The target was the bacterial redox-sensing transcriptional repressor Rex.

Target sequence: MEKSQIQPPQATIRRLSVYLRCLNGLDDDGIPVVSSQELADRLDLNPAQVRKDLAYFGEFGKRGVGYSVGKLRDHIIKILGLERKRMVGIVGAGGRLGKALASYRGFERRNFKVVALFDKDPQVIGQNVGNAGTIRHVSEIPKAVKELSIEILILTVPAEAVHEVFEIAQLSGVKAVLNFAPFKLISTGEVTVHNVDLAIELESLSYHLSLREKPTEMVEPS

Starting nanobody (VHH), numbered sequentially along the chain: QVQLVESVGGLVQPGDSLRLSCAASGPDVSKYRFAWFRQVPGKEREFVSHISRGGRTKYADSVEGRFTISRDSAKRTVYLQMNTLAPEDTAAYYCAAVRRPWGYSWNEESYDSWGQGTLVTVSS

Computed backbone of the complex, before any changes:
């Protein structure tokens, strides 16, 4: 039976990034070994969850000893496909968010390189955005994807433009889209989509604030 | 923000050794990680070595076994011991530093502070 028939949950994959950041810090501090208990405590997680997540990808720990920090860190980097640079394009790069993302140095530290910038607004085409280059027209996306081996498009376009831009992305042959527009896109068989909506996090915080302002509907001991 | 000053490099013969130092000054030097990079004119900067706060080291394949990075917290200095030098090691060598451990690769974008560089020439 092949391992590829058992896919890890998306939540497991997202937690790998959290583990990686923690392990990177431990390695940086010169700590050679960490137990699942210690890792879980630092991350406010259950140690059994940590072991279960990592078990999808092989045997990393020794009973009663823990995990090699350096080896586990390097292995998670490999699992996430971060051993080589991933080429990224930004669509909507003339806007405030697009410019901020084009200049964000944390991407390259994590092996994502912004190699192309796109917009449809003729007033911004040709502008230089830091070290990421000049803004090209969105019609150039299919050619640029092939020429620059772009694997991921980040969309920072308005909601009314996102459908058209996603159509262009699908035709370009790009395999992944990170969508910041306030209109949810659905993954296809050929294009994996992740939607980022920071307002959802704010709405969750607002819910918790509203509980402090009036009696909750949940039962509390009295 | 730390300031970094490399020692004077030099002209050496193939097979020689040379030790570079990098004096770090400013607040919180002990919280920084350090690296050495090198650059041949007309080419991109190349990662050479890294040392963490806890003393763990990383080397580029091209120098592993020949070069050793170290740090002396009391002297606030980072060293690069370069042994068995060859003409392909000729480059400007740069000391680099970063306070945050945030980085999965050892490229130049992972470091925020840089020295002015020092030239090492290996010739016969």

All structures and outcomes reported here were computed with a structural model, and although plausible, they have not been checked by experiment.

The first variant changed tyrosine 111 to phenylalanine in the binder's CDR3 and gave a predicted loss. The edit removed a hydroxyl group while keeping the aromatic ring. Neither the starting design nor the variant could be placed reliably on Rex, so the loss could not be traced to a contact. The starting sequence remained the working design.

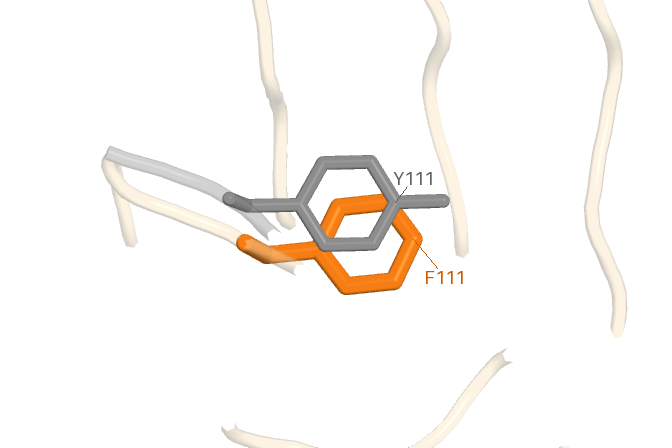
Tyrosine 111 to phenylalanine, with no target residue near enough to draw; close-ups show the old side chain in gray, the new one in orange and target residues in blue. In every panel, a dashed line is a polar contact in that particular model; the text counts only contacts that most of the models share.

Changing arginine 33 to leucine in CDR1, together with aspartate 112 to asparagine in CDR3, also led to a predicted loss. Each edit replaced a charged side chain with a neutral one. The binder's position on the target stayed uncertain, and the effects of the two edits could not be separated. Neither was kept.

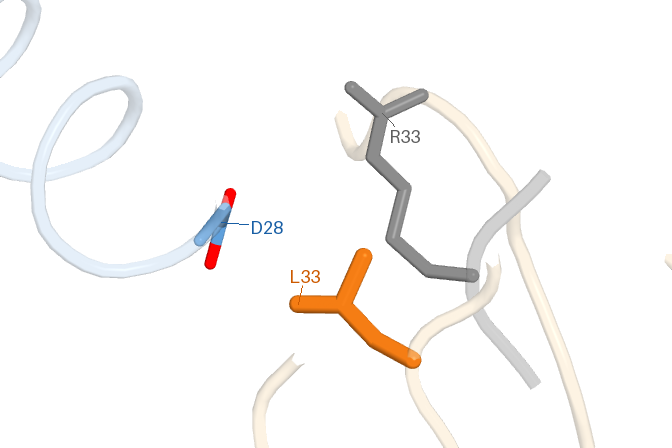
Arginine 33 to leucine, shown with target Asp28.

The next variant combined glycine 54 to proline in CDR2 with aspartate 112 to serine, and the prediction was again a loss. Proline restricts the backbone where glycine leaves it free, and serine removes a negative charge. This variant and the previous one both gave up binder Asp112, but each carried another edit and neither docked convincingly, so the aspartate could not be singled out as the cause.

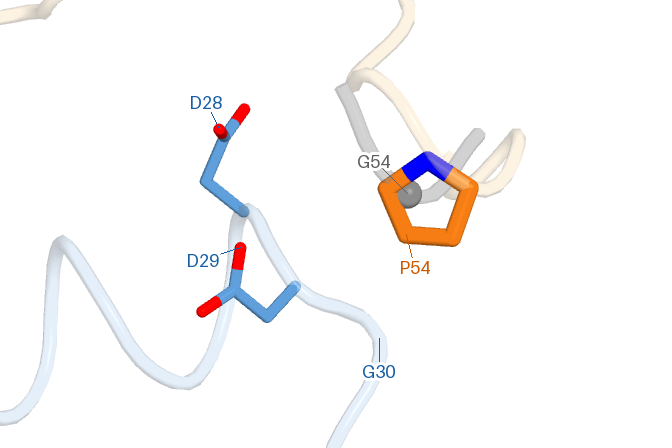
Glycine 54 to proline, shown with target Asp28, Asp29 and Gly30.

A predicted loss followed the edit of glutamate 109 to tyrosine in CDR3. A flexible acidic side chain became a bulky, neutral aromatic one. With no dependable arrangement of the complex before or after, there were no contacts from which to explain the result, and the glutamate stayed.

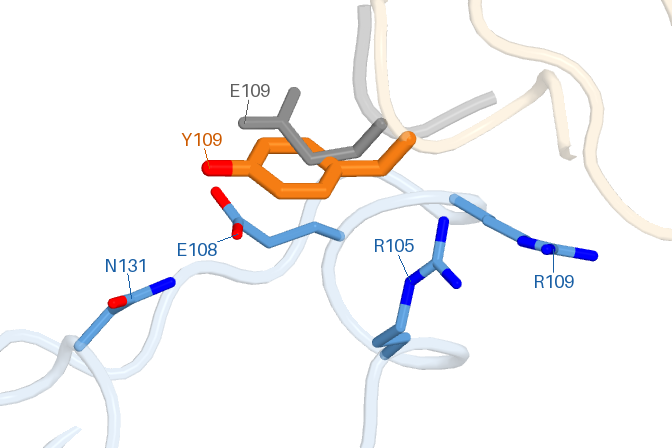
Glutamate 109 to tyrosine, shown with target Arg105, Glu108, Arg109 and Asn131.

Tyrosine 104 to threonine, also in CDR3, was a predicted loss. Threonine retains a hydroxyl but lacks the reach and broad packing surface of the ring. The model still did not settle on a binding mode, which left it unclear whether the ring mattered to the target or to the loop itself.

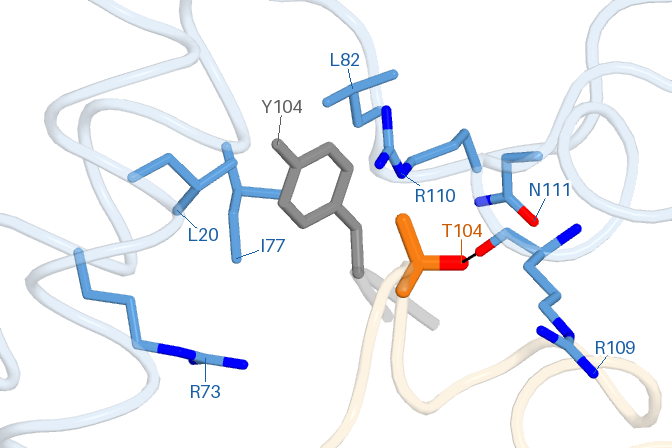
Tyrosine 104 to threonine, shown with target residues including Leu20, Ile77, Leu82 and Arg110.

At the neighbouring CDR3 position, serine 105 to glutamine produced a predicted loss as well. The side chain stayed polar but became longer and more flexible. Its partners on Rex could not be assigned with confidence, and the edit was discarded.

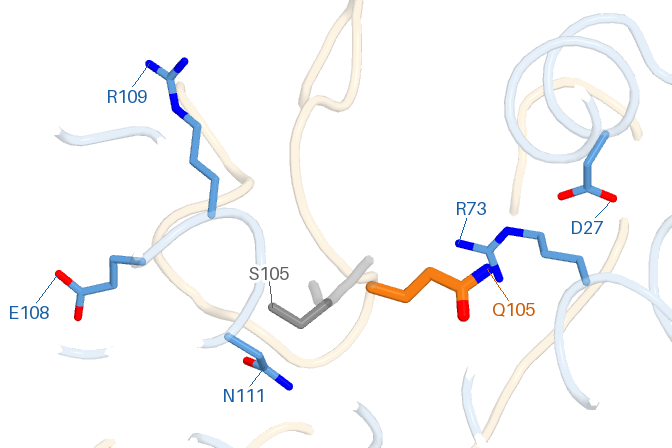
Serine 105 to glutamine, shown with target residues including Glu108, Arg109 and Asn111.

Arginine 56 to leucine in CDR2 left the prediction essentially unchanged. Although this replaced a positive charge with a hydrophobic group, both versions lacked a well-defined placement, so the result said little about what the position would need in a formed interface. The working design was still the starting sequence.

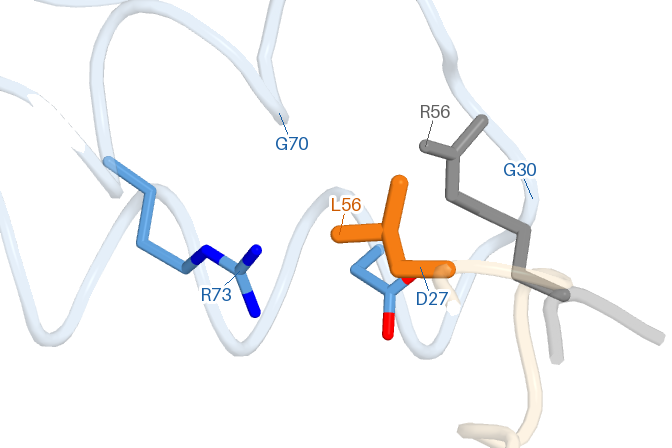
Arginine 56 to leucine, shown with target Asp27, Gly30, Gly70 and Arg73.

Two CDR3 edits, tryptophan 102 to asparagine and serine 110 to isoleucine, together gave a predicted gain. For the first time, the binder took up a well-defined position on Rex. The backbone of binder Asn102 formed a hydrogen bond to target Asn24, and binder Ile110 rested against target Arg109, both partners lying in helices. Arginine has a hydrocarbon stem beneath its charged tip, which isoleucine can cover better than serine can. Removing the bulky tryptophan may also have helped the loop fit, but neither edit was tested alone. Both entered the working design.

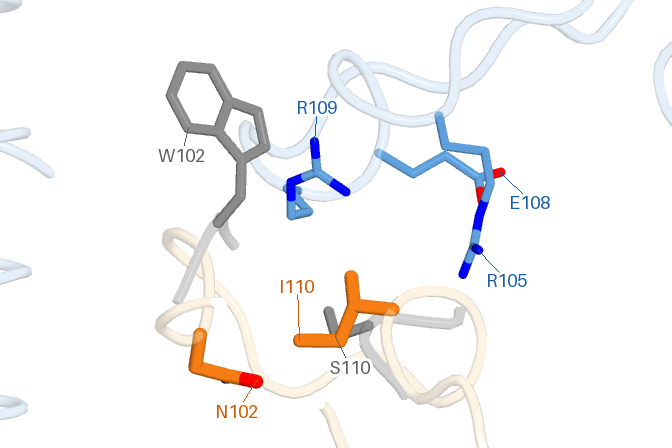
Tryptophan 102 to asparagine and serine 110 to isoleucine, with the old binder laid onto the new pose, shown with target Arg105, Glu108 and Arg109.

Serine 52 to asparagine in CDR2, paired with proline 101 to aspartate in CDR3, brought a further predicted gain. Binder Ser52 had packed against target Asp28 and hydrogen-bonded to its backbone, whereas Asn52 kept the packing and bonded to target Asp27. Binder Pro101 had also lain against Asp28, but Asp101 instead met target Arg109, packing against it and forming a salt bridge. The pair thus matched a hydrogen-bond donor to an acidic part of Rex and a negative charge to a basic part, which plausibly accounted for the gain, although their shares were unknown.

The surrounding contacts changed too. Binder Arg53 gained packing and a backbone hydrogen bond with target Asp28, while binder Arg56 moved from target Gly30 to Gly70. Binder Arg33 left Asp28, and the backbone of binder Gly103 lost its bond to target Arg73. Both edits were carried forward.

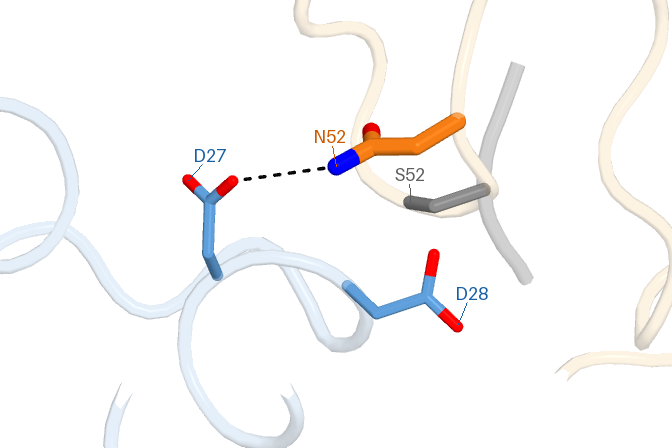
Serine 52 to asparagine, shown with target Asp27 and Asp28.

Lengthening the CDR3 side chain from asparagine 102 to glutamine made no appreciable predicted difference. In the working design, Asn102 now only grazed target Arg21, Asn24 and Arg110. Glutamine reached far enough to hydrogen-bond and pack with Arg21, but the added contacts brought no net benefit, perhaps because they required ordering a more flexible side chain. Asparagine was retained.

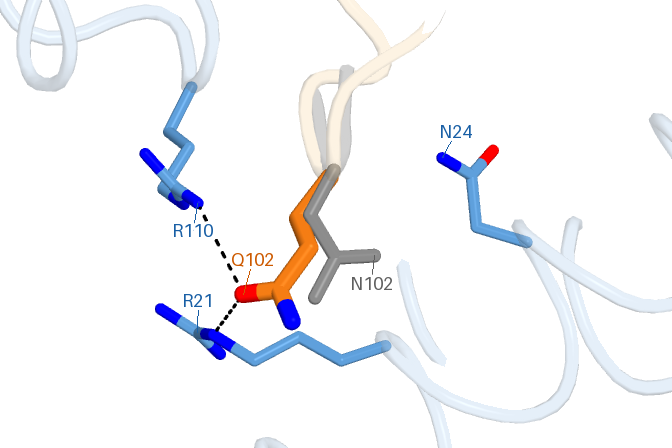
Asparagine 102 to glutamine, shown with target Arg21, Asn24 and Arg110.

Glycine 54 to serine in CDR2 resulted in a predicted loss. Binder Gly54 had made a backbone-to-backbone hydrogen bond with target Asp28. Serine preserved it and added a bond to the backbone of target Asp27, so the contacts alone did not explain the outcome. One possibility was that the loop needed a conformation, or a closeness of approach, that glycine allowed more easily. The working design kept Gly54.

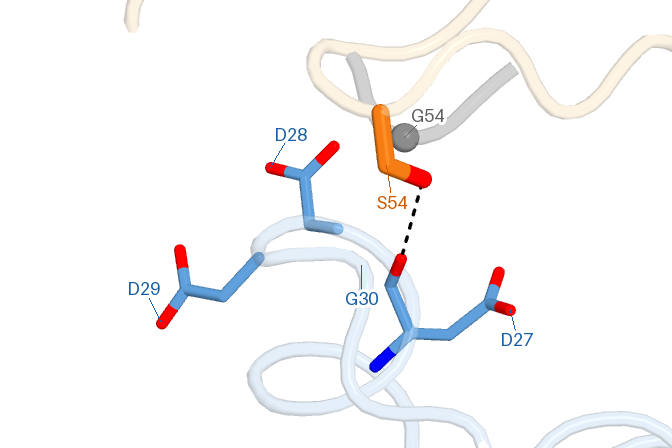
Glycine 54 to serine, shown with target Asp27, Asp28, Asp29 and Gly30.

The edit of asparagine 107 to glutamine in CDR3 caused a large predicted loss. Binder Asn107 had packed against target Lys85 and hydrogen-bonded to target Asn111, both in loops. With glutamine, the complex no longer had a reliable arrangement. Because the two side chains carry the same amide and differ by one methylene group, the result suggested a strict requirement for length at this site. The edit was rejected.

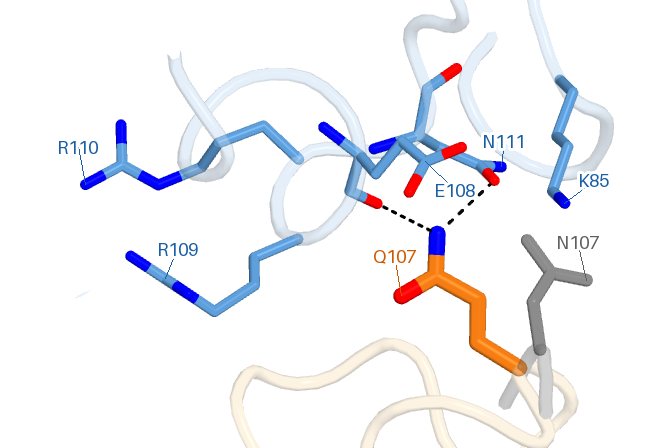
Asparagine 107 to glutamine, shown with target residues including Lys85 and Asn111.

For glycine 54 to valine, the model predicted a large loss. Valine packed against target Gly30, but the backbone hydrogen bond between position 54 and target Asp28 disappeared. Binder Arg53 also lost its packing and backbone bond with Asp28, and binder Arg100 lost its salt bridge to target Asp29. The branched side chain probably pushed CDR2 away from this acidic helical stretch. That reading agreed with the smaller loss for serine and was compatible with the earlier proline-containing variant. Glycine again stayed.

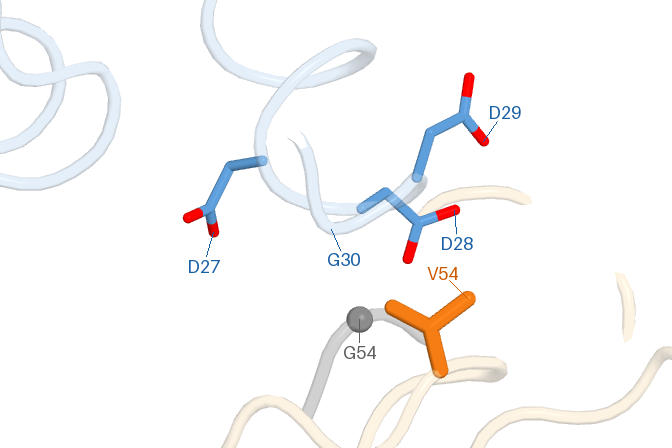
Glycine 54 to valine, shown with target Asp27, Asp28, Asp29 and Gly30.

Isoleucine 110 to glutamine in CDR3 came out as a predicted loss. Binder Ile110 had packed against target Arg109 and used its backbone to bond to target Arg105. Glutamine still packed against Arg109 and formed hydrogen bonds with it, but the Arg105 bond was gone and the binder shifted on the target. In the new position, binder Arg33 and Asp101 formed salt bridges with target Asp27 and Arg73, respectively, and binder Trp106 touched target Ile77. Meanwhile, binder Asn52 and Arg53 lost their hold on target Asp28. The nonpolar isoleucine therefore seemed to support a better overall placement, and it remained in the working design.

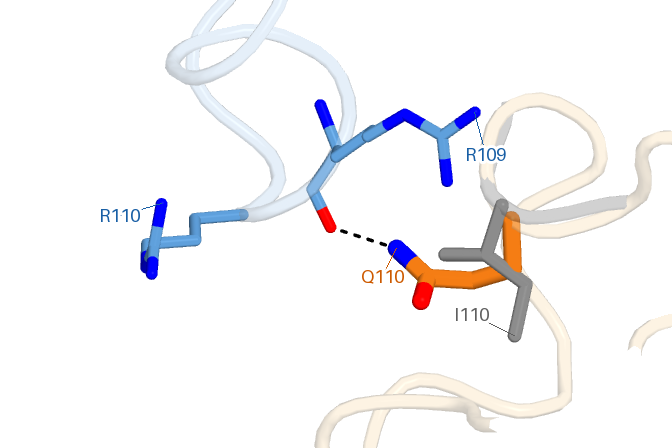
Isoleucine 110 to glutamine, with the old binder laid onto the new pose, shown with target Arg109 and Arg110.

Changing arginine 53 to proline in CDR2 yielded a predicted gain. Binder Arg53 had made a salt bridge with target Asp29, along with packing and a backbone hydrogen bond to target Asp28. Proline kept only the packing. However, the adjacent binder Asn52 gained hydrogen bonds to Asp28 and to the backbone of target Asp27, and the backbone of binder Asp101 bonded to target Asn24. Proline may have fixed CDR2 in a shape that presented Asn52 well, outweighing the lost charge pair. The edit was adopted.

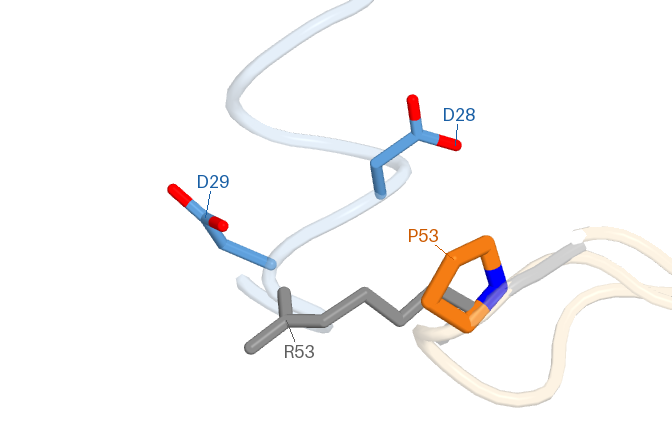
Arginine 53 to proline, shown with target Asp28 and Asp29.

With tryptophan 106 to leucine in CDR3, the outcome was a predicted gain. Neither side chain made lasting contact with Rex. Elsewhere, binder Lys58 came near the similarly charged target Arg73, and the backbone bond from binder Asp101 to target Asn24 was lost. Neither change explained the improvement, which may have arisen indirectly through the shape of CDR3. Leu106 joined the working design.

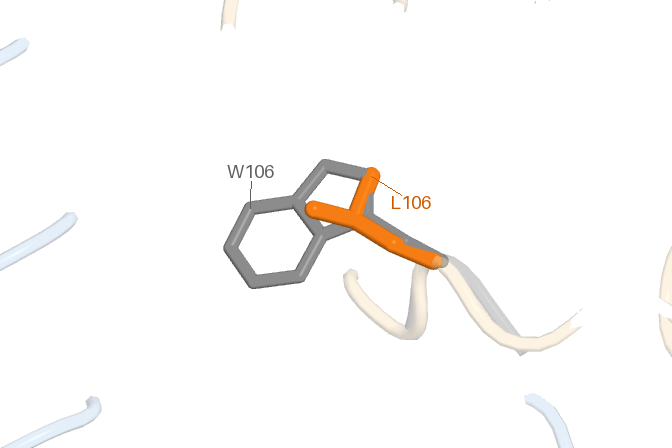
Tryptophan 106 to leucine, with no target residue near enough to draw.

This variant was the best design overall, with a confidently modelled interface and a large predicted gain over the start. It carried serine 52 to asparagine, arginine 53 to proline, proline 101 to aspartate, tryptophan 102 to asparagine, tryptophan 106 to leucine and serine 110 to isoleucine.

Final sequence: QVQLVESVGGLVQPGDSLRLSCAASGPDVSKYRFAWFRQVPGKEREFVSHINPGGRTKYADSVEGRFTISRDSAKRTVYLQMNTLAPEDTAAYYCAAVRRDNGYSLNEEIYDSWGQGTLVTVSS

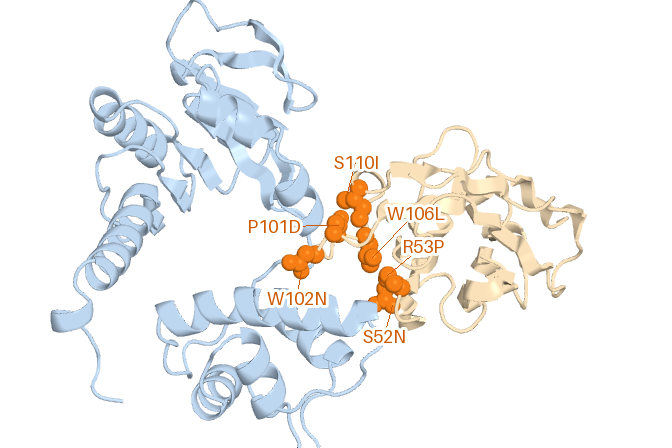
The whole final complex, with the target in pale blue, the binder in pale orange and side chains that differ from the start as orange spheres.

Taken together, the predictions favored a binder that matched both an acidic and a basic surface of Rex. Against target Asp27 and Asp28, they favored a compact CDR2, with a hydrogen-bonding amide at binder position 52, proline at 53 and glycine at 54. Positive binder side chains surrounded this loop in the final model: Arg56 paired with target Asp27 and Asp74, Lys58 with Asp74, and Arg100 with Asp28 and Asp29. Binder Arg56 and Lys58 also lay near target Arg73, a possible source of repulsion.

On the basic surface, the favored design had acidic CDR3 residues, with binder Asp101 facing target Arg109, binder Glu109 facing target Lys85 and binder Asp112 facing target Arg105. Nonpolar packing came from binder Ile110 against target Arg109 and from the ring of binder Tyr104 against target Leu20, Ile77, Leu82 and Arg110. Short polar side chains at binder positions 105 and 107 bonded to target Asn111. Position 102 accepted either amide, and leucine was preferred to tryptophan at 106. The support for Tyr104, Ser105, Glu109 and Asp112 was less direct, since they were edited only before the binder had a defined placement. The predictions argued most strongly against valine at 54 and a longer amide at 107, and also against serine at 54 and glutamine at 110, even though both of these offered new hydrogen bonds.